Student: The target is the YgaB family protein from Bacillus alveayuensis: MQSRFDQLVREQLATMEKLLFIQGEMERCQQLQTLLQDDEMIQEVESQISEMRQQLHNIQKTFERQTEEVIKTYQLEHI

The starting design is this nanobody: QVQLQESGGGLVQAGGSLRLSCAASGTFSLNIRAGWYRQAPGKEREFVAAIFGSGRTKYADSVKGRFTISRDNAKNTVYLQMNSLKPEDTAVYYCAVDVLLPGETGLQEYWGQGTQVTVSS

Folding the sequences together gives this model.
């Protein structure tokens, strides 16, 4: 009945799963960083954290757009 | 746990080439560093090359310009292309990784069993 709405919600949930995974991985890297003493390993972890921050930013923008689409689709299909 | 399997070693004449492979199996979240080390009879194990998760590479001075480390993330495999081989490159070559396992907050270090490379004059 609402296959367009259901599709958008499933896409939004998949995006949320990616976001939560990357947040978890970034937090684990931040914890690891407090344990490292080797400068090259510290630099590598900082680089991976920086990359994950960029990925999170992009995923958050995607999630925000998807949220707007879900709300709009719901309002058009539920009066 | 992680298991590493090296392959590609053998006997080669000086000036020749070999390509070593290190296939990783098991579960881990992040591969922070993968590298190659070697140990010749009567000598201490020495660093050869490393590749970091970012793609940065590092080489021992003795192999710069002759060896190239690379990675195929889809196959979970690290390679060492060895060109212009010399008798002094004769050693057992070991693969090693530093990884962050799922649910862990510290790095774990894993080593392969080694593969023999023999360079004849």
């Amino acid at each position: 009945m609402q296959s367009r709405f259901d599709q958008l919600v499933r896409e939004q949930l998949a995006t949320m799963e990616k976001l939560l995974f990357i947040q978890g991985e970034m937090e684990r890297c931040q914890q690891l960083q407090t344990l490292l003493q080797d400068d090259e390993m510290i630099q590598e972890v900082e680089s991976q954290i920086s990359e994950m921050r960029q990925q999170l930013h992009n995923i958050q923008k995607t999630f925000e757009r998807q949220t707007e689409e879900v709300i709009k689709t719901y309002q058009l299909e539920h009066i | 746990q992680v298991q590493l399997q090296e392959s590609g070693g053998g006997l080669v004449q000086a000036g020749g080439s070999l390509r070593l492979s290190c296939a990783a199996s098991g579960t881990f979240s992040l591969n922070i560093r993968a590298g190659w080390y070697r140990q010749a009879p009567g000598k201490e194990r020495e660093f050869v090359a490393a590749i970091f998760g970012s793609g940065r590479t590092k080489y021992a001075d003795s192999v710069k310009g002759r060896f190239t480390i690379s990675r195929d993330n889809a196959k979970n495999t690290v390679y060492l292309q060895m060109n212009s081989l010399k008798p002094e490159d004769t050693a057992v070559y070991y693969c090693a990784v530093d990884v962050l396992l799922p649910g862990e907050t510290g790095l774990q270090e894993y080593w392969g069993q080694g593969t023999q490379v023999t360079v004849s004059s």

Tutor: All the structures and binding outcomes here are computational predictions, not assay results.

Student: Numbering each chain sequentially, the first mutation is L101P, in the binder's CDR3. The leucine's backbone makes a hydrogen bond to target R28. What does proline do?

Tutor: The mutant is expected to bind about as well as the starting design, which we keep. The bond to R28 survives, and binder N31 gains a backbone hydrogen bond to target Q48. Since the R28 contact uses the main chain, the leucine side chain probably matters little.

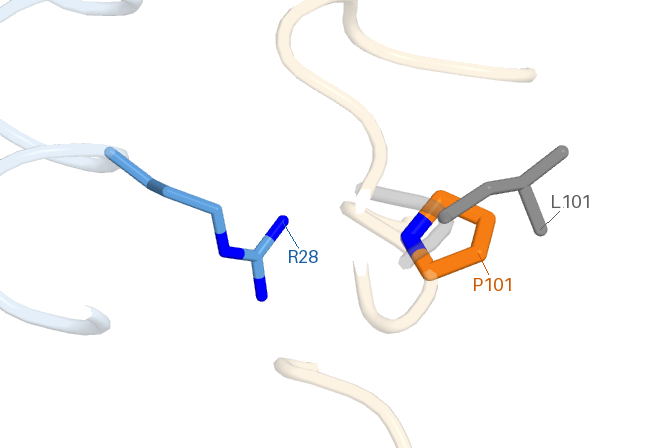
L101P beside target R28, with the old side chain in gray, the new one in orange and target residues in blue. In every panel, a dashed line is a polar contact in that particular model; the description keeps to bonds found in a majority of the models.

Student: In CDR2, binder S54 hydrogen-bonds to target E44 through both its backbone and its hydroxyl. What about S54N?

Tutor: That is expected to be a weaker binder, so serine stays. The mutant has no reliable pose, but I would infer that the short hydroxyl meets the carboxylate at a distance the longer amide cannot match.

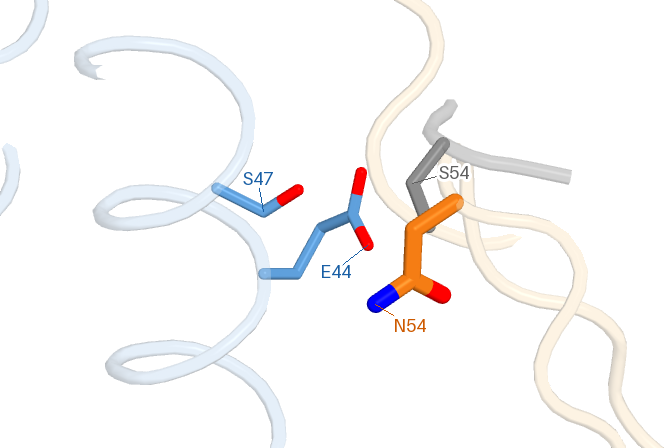
S54N with target residues E44 and S47.

Student: Binder I32, in CDR1, rests against target M41 and E44. How does I32F fare?

Tutor: Predicted binding is essentially unchanged, and the mutation is not adopted. The placement of this mutant is too uncertain to say what the ring touches.

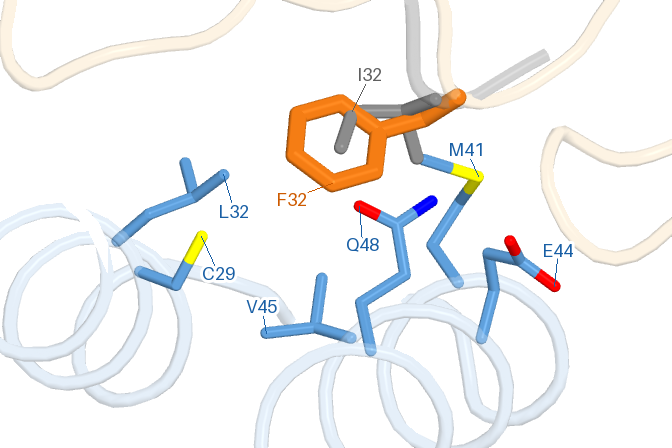
I32F among target residues C29, L32, M41, E44, V45 and Q48.

Student: Binder T105, in CDR3, only grazes target Q31, L32 and L35. What happens with T105L?

Tutor: It is expected to be neither a stronger nor a weaker binder, so threonine remains. Leucine brushes the same residues plus target R28. A greasier side chain probably gains little unless it is buried.

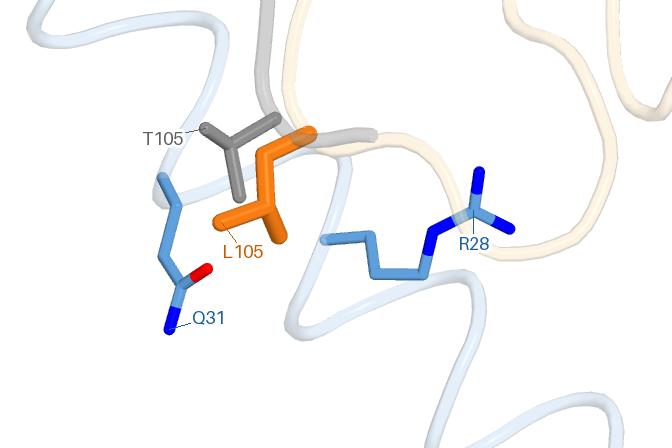
T105L near target R28 and Q31.

Student: Binder G103, in the same loop, is only just in contact with target R28. And G103Q?

Tutor: The prediction is for similar binding, and we keep glycine. The pose is uncertain, so I cannot say whether glutamine finds a partner.

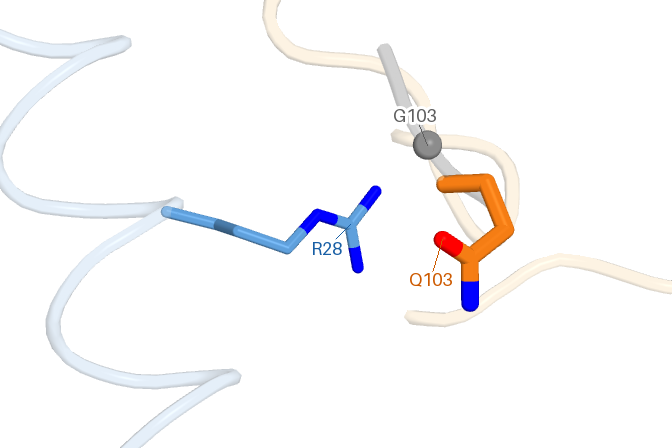
G103Q next to target R28.

Student: Back in CDR2, binder G53 makes a backbone hydrogen bond to target E44. What does G53S give?

Tutor: Expected binding stays level, so the starting design is still the best design so far. Serine keeps the backbone bond, adds hydrogen bonds to target E44 and Q48, and leans on Q48. Those additions may merely replace bonds that these polar groups would otherwise make with water.

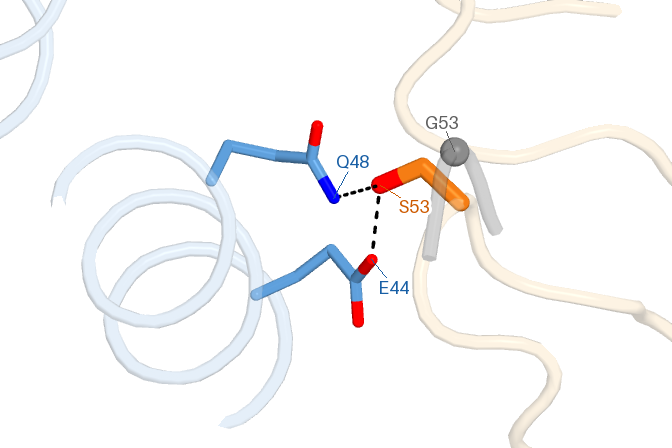
G53S with target E44 and Q48.

Student: Binder L30, in CDR1, lies against target C29 and M52. What about L30Y?

Tutor: This mutant is expected to be a stronger binder and becomes the best design so far. Tyrosine retains both contacts, extends to target Q48 and hydrogen-bonds to target E25. Binder L100 also picks up target L32. The ring probably covers more of the helical surface while its hydroxyl serves the acidic residue at the edge.

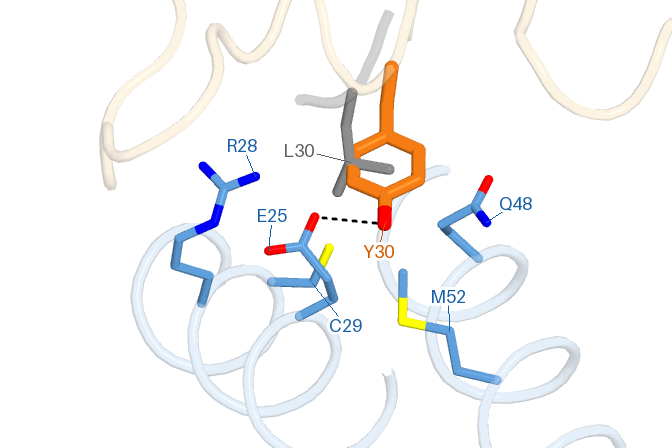
L30Y among target E25, R28, C29, Q48 and M52.

Student: With Y30 carried forward, the next mutation is G103N, where the binder's glycine still just skims target R28. Does that change anything?

Tutor: Binding is predicted to be much the same, and glycine stays. Asparagine hardly reaches R28 either, so its amide seems to have nothing useful to do.

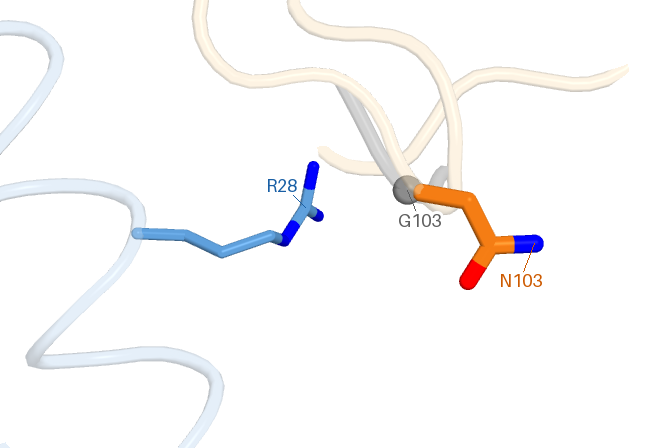
G103N beside target R28.

Student: Binder F52, in CDR2, now sits against target E40 and E44. How does F52N do?

Tutor: It is expected to be a far weaker binder, so phenylalanine is retained. No trustworthy pose emerges. Glutamates have nonpolar stems beneath their charged tips, and a broad ring probably covers those in a way that a small, polar asparagine cannot.

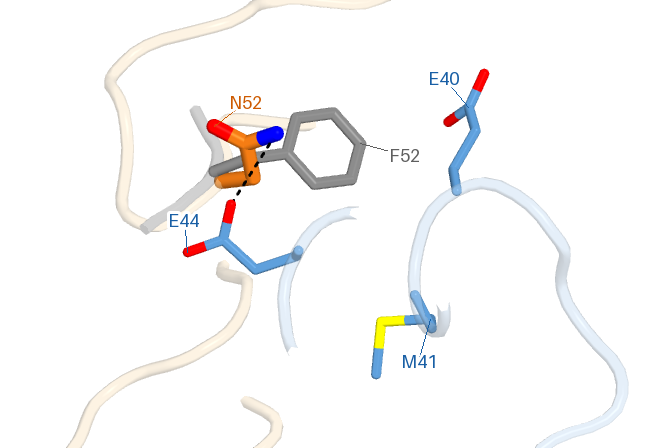
F52N with target E40, M41 and E44.

Student: Now I32F comes up on the design carrying Y30, where the binder's isoleucine contacts target M41, E44 and V45. What is the outcome?

Tutor: Here the mutant is expected to be a far stronger binder, and it takes over as the best design so far. Phenylalanine keeps those contacts and adds target L32 and Q48, although binder D98 loses touch with target M41. The ring appears to fill a largely hydrophobic patch more completely. The same mutation made no difference alongside binder L30, so its benefit seems to depend on Y30, perhaps because tyrosine settles the loop where the ring can fit.

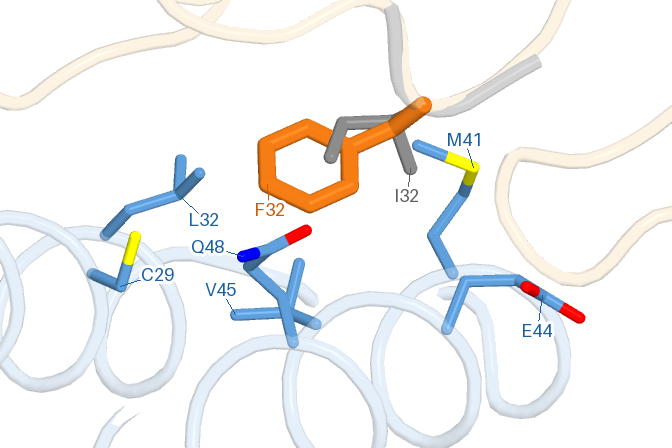
I32F on the Y30 design, among target C29, L32, M41, E44, V45 and Q48.

Student: So we carry Y30 and F32. Binder E104, in CDR3, hydrogen-bonds to target R28 through its backbone. What about E104V?

Tutor: A weaker binder is expected, so we keep glutamate. The backbone bond persists, and the contacts therefore don't explain the drop. Possibly the negative charge helps near the arginine, or branched valine suits the loop's shape less well.

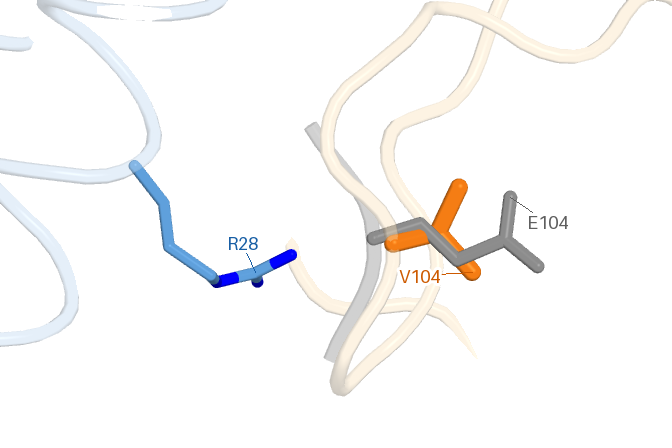
E104V next to target R28.

Student: Binder F32 touches target L32, M41, E44, V45 and Q48. What happens with F32L?

Tutor: Leucine is expected to make a weaker binder, and F32 stays. It reaches only M41 and E44. Elsewhere, the backbone of binder G53 bonds to target E44, and binder R56 bonds to the backbone of target E40, without making up the loss. With Y30 present, both leucine and isoleucine trail phenylalanine, suggesting that the site needs the ring's size and shape as well as its hydrophobicity.

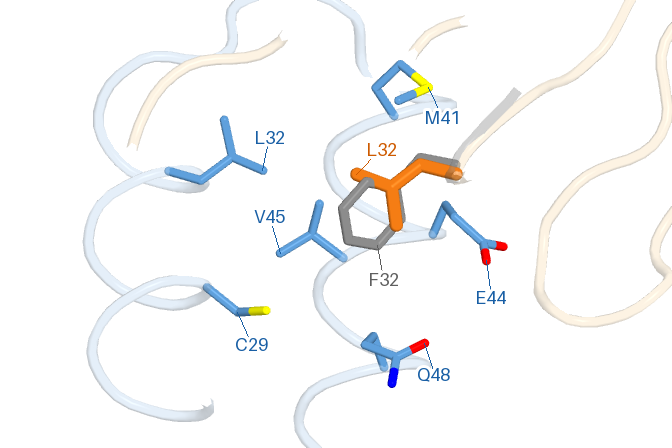
F32L among target C29, L32, M41, E44, V45 and Q48.

Student: Then there is G103R, replacing the binder glycine that lightly brushes target R28. How does it compare?

Tutor: It is expected to bind about as well as the best design so far, and is not taken up. Arginine, too, makes only glancing contact with R28. Glutamine, asparagine and arginine all make no difference, so this position probably faces mostly solvent.

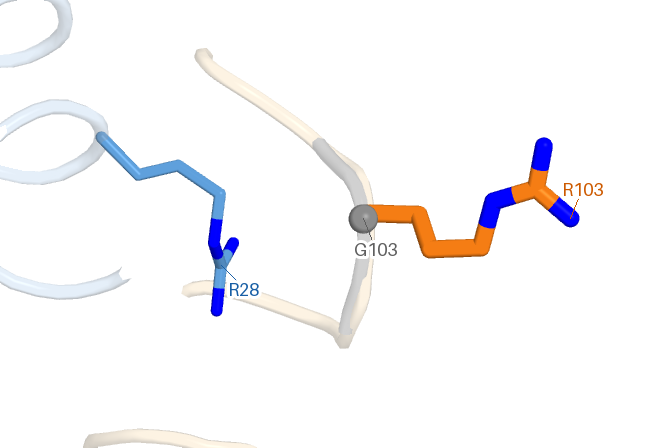
G103R beside target R28.

Student: Binder L107, in CDR3, nestles against target L32 and L36. What does L107F do?

Tutor: The prediction is a much weaker binder, so leucine remains. Phenylalanine keeps both contacts and even adds target M41, so the contacts alone don't account for the result. The rigid ring may crowd a patch that binder F32 already shares.

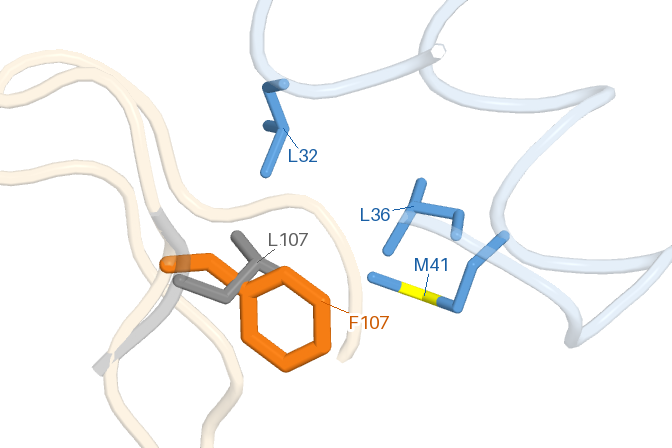
L107F with target L32, L36 and M41.

Student: Binder R33, in CDR1, forms a salt bridge with target D38 and lies along target M41. And R33F?

Tutor: That mutant is expected to be a far weaker binder, and arginine stays. Its pose cannot be predicted with confidence, but phenylalanine has no charge to offer D38. Arginine probably suits this spot because its stem can lie on the methionine while its tip pairs with the aspartate.

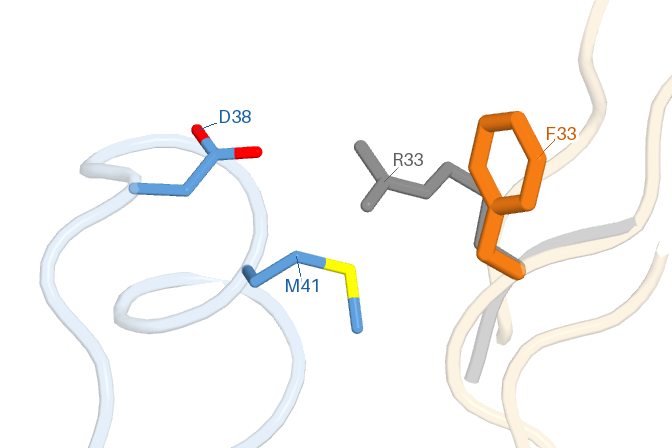
R33F laid onto the earlier design's pose, with target D38 and M41.

Student: Binder Y30 hydrogen-bonds to target E25 and contacts target C29, Q48 and M52. What about Y30V?

Tutor: With valine, the design is expected to be a much weaker binder, so we keep tyrosine. Only the Q48 contact remains. Binder S29 also loses its hydrogen bond to target R28, binder R56 its salt bridge to target E40, and binder L100 its contact with target L32. In exchange, binder G53 gains a backbone bond to target E44 and binder L107 reaches target M41. Changes this widespread suggest that tyrosine helps seat the whole nanobody, with a reach and a hydroxyl that leucine and valine both lack.

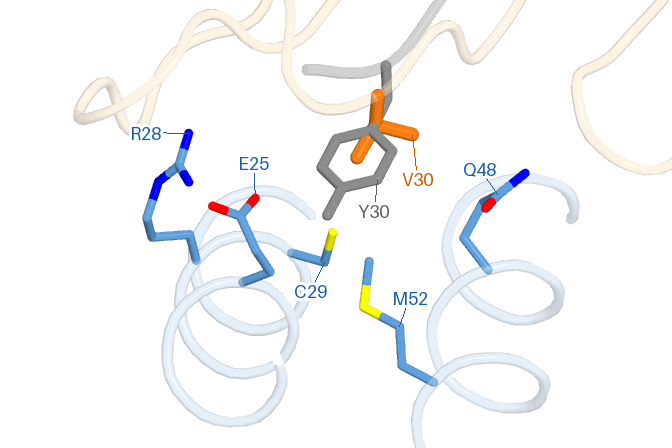
Y30V among target E25, R28, C29, Q48 and M52.

Student: In the best design so far, binder G53 scarcely contacts target E44. How does G53R fare?

Tutor: It is expected to be a stronger binder, and we adopt it. Arginine makes a hydrogen bond to target Q48. Serine also bonded to Q48, with no gain, so that bond alone may not be the explanation. A positive charge near acidic target E44 could help, though no salt bridge appears. Serine was also tried before Y30 and F32 were present, which limits the comparison.

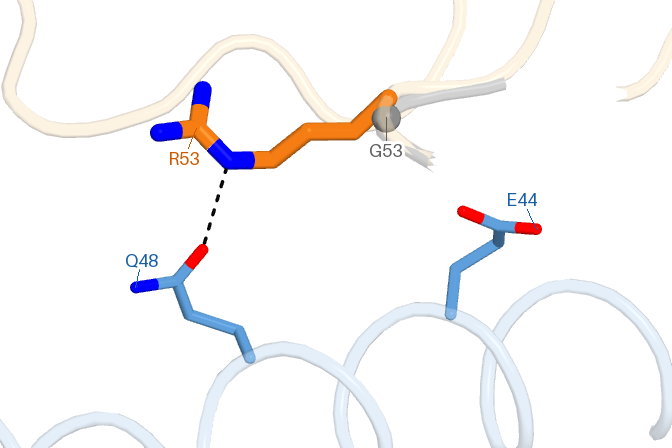
G53R with target E44 and Q48.

Student: Which design is best overall?

Tutor: The one carrying L30Y, I32F and G53R. It is expected to be a far stronger binder than the starting design, although confidence in its predicted interface is only moderate.

Its sequence is: QVQLQESGGGLVQAGGSLRLSCAASGTFSYNFRAGWYRQAPGKEREFVAAIFRSGRTKYADSVKGRFTISRDNAKNTVYLQMNSLKPEDTAVYYCAVDVLLPGETGLQEYWGQGTQVTVSS

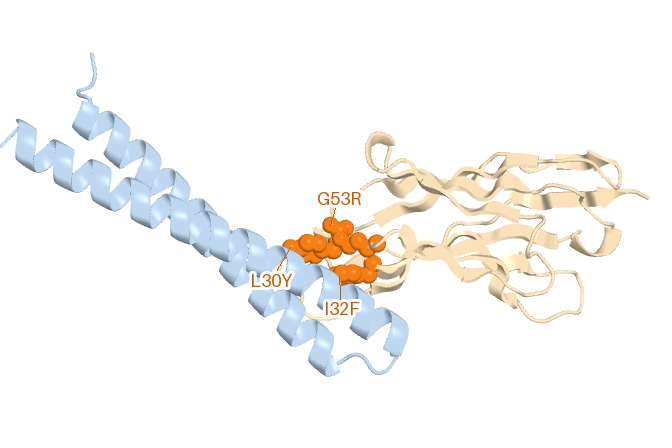
The whole final complex, with the target in pale blue, the binder in pale orange and the side chains that differ from the start as orange spheres.

Student: What does this target want from a binder?

Tutor: The predictions favor aromatic side chains in CDR1 against the target's helices. Binder Y30 spans target C29, Q48 and M52 while bonding to E25. With it in place, binder F32 covers target L32, M41, E44, V45 and Q48. In CDR2, binder F52 supplies another ring, against target E40, M41 and E44.

Around those rings, they favor positive charges and hydrogen-bond donors. Binder R33 pairs with target D38, the small hydroxyl of binder S54 bonds to target E44, and binder R53 reaches target Q48. Binder R56 and K58 also form salt bridges with the target's glutamates, though neither is mutated here. In CDR3, the preferences are leucine at 107, against target L32 and L36, and glutamate at 104, near target R28.

The predictions argue against shrinking the binder's rings at 30, 32 or 52, putting phenylalanine at 33 or 107, or using asparagine at 54 or valine at 104. The mutations tried at binder positions 101, 103 and 105 offer no predicted gain, and extra contacts alone are no guarantee of one.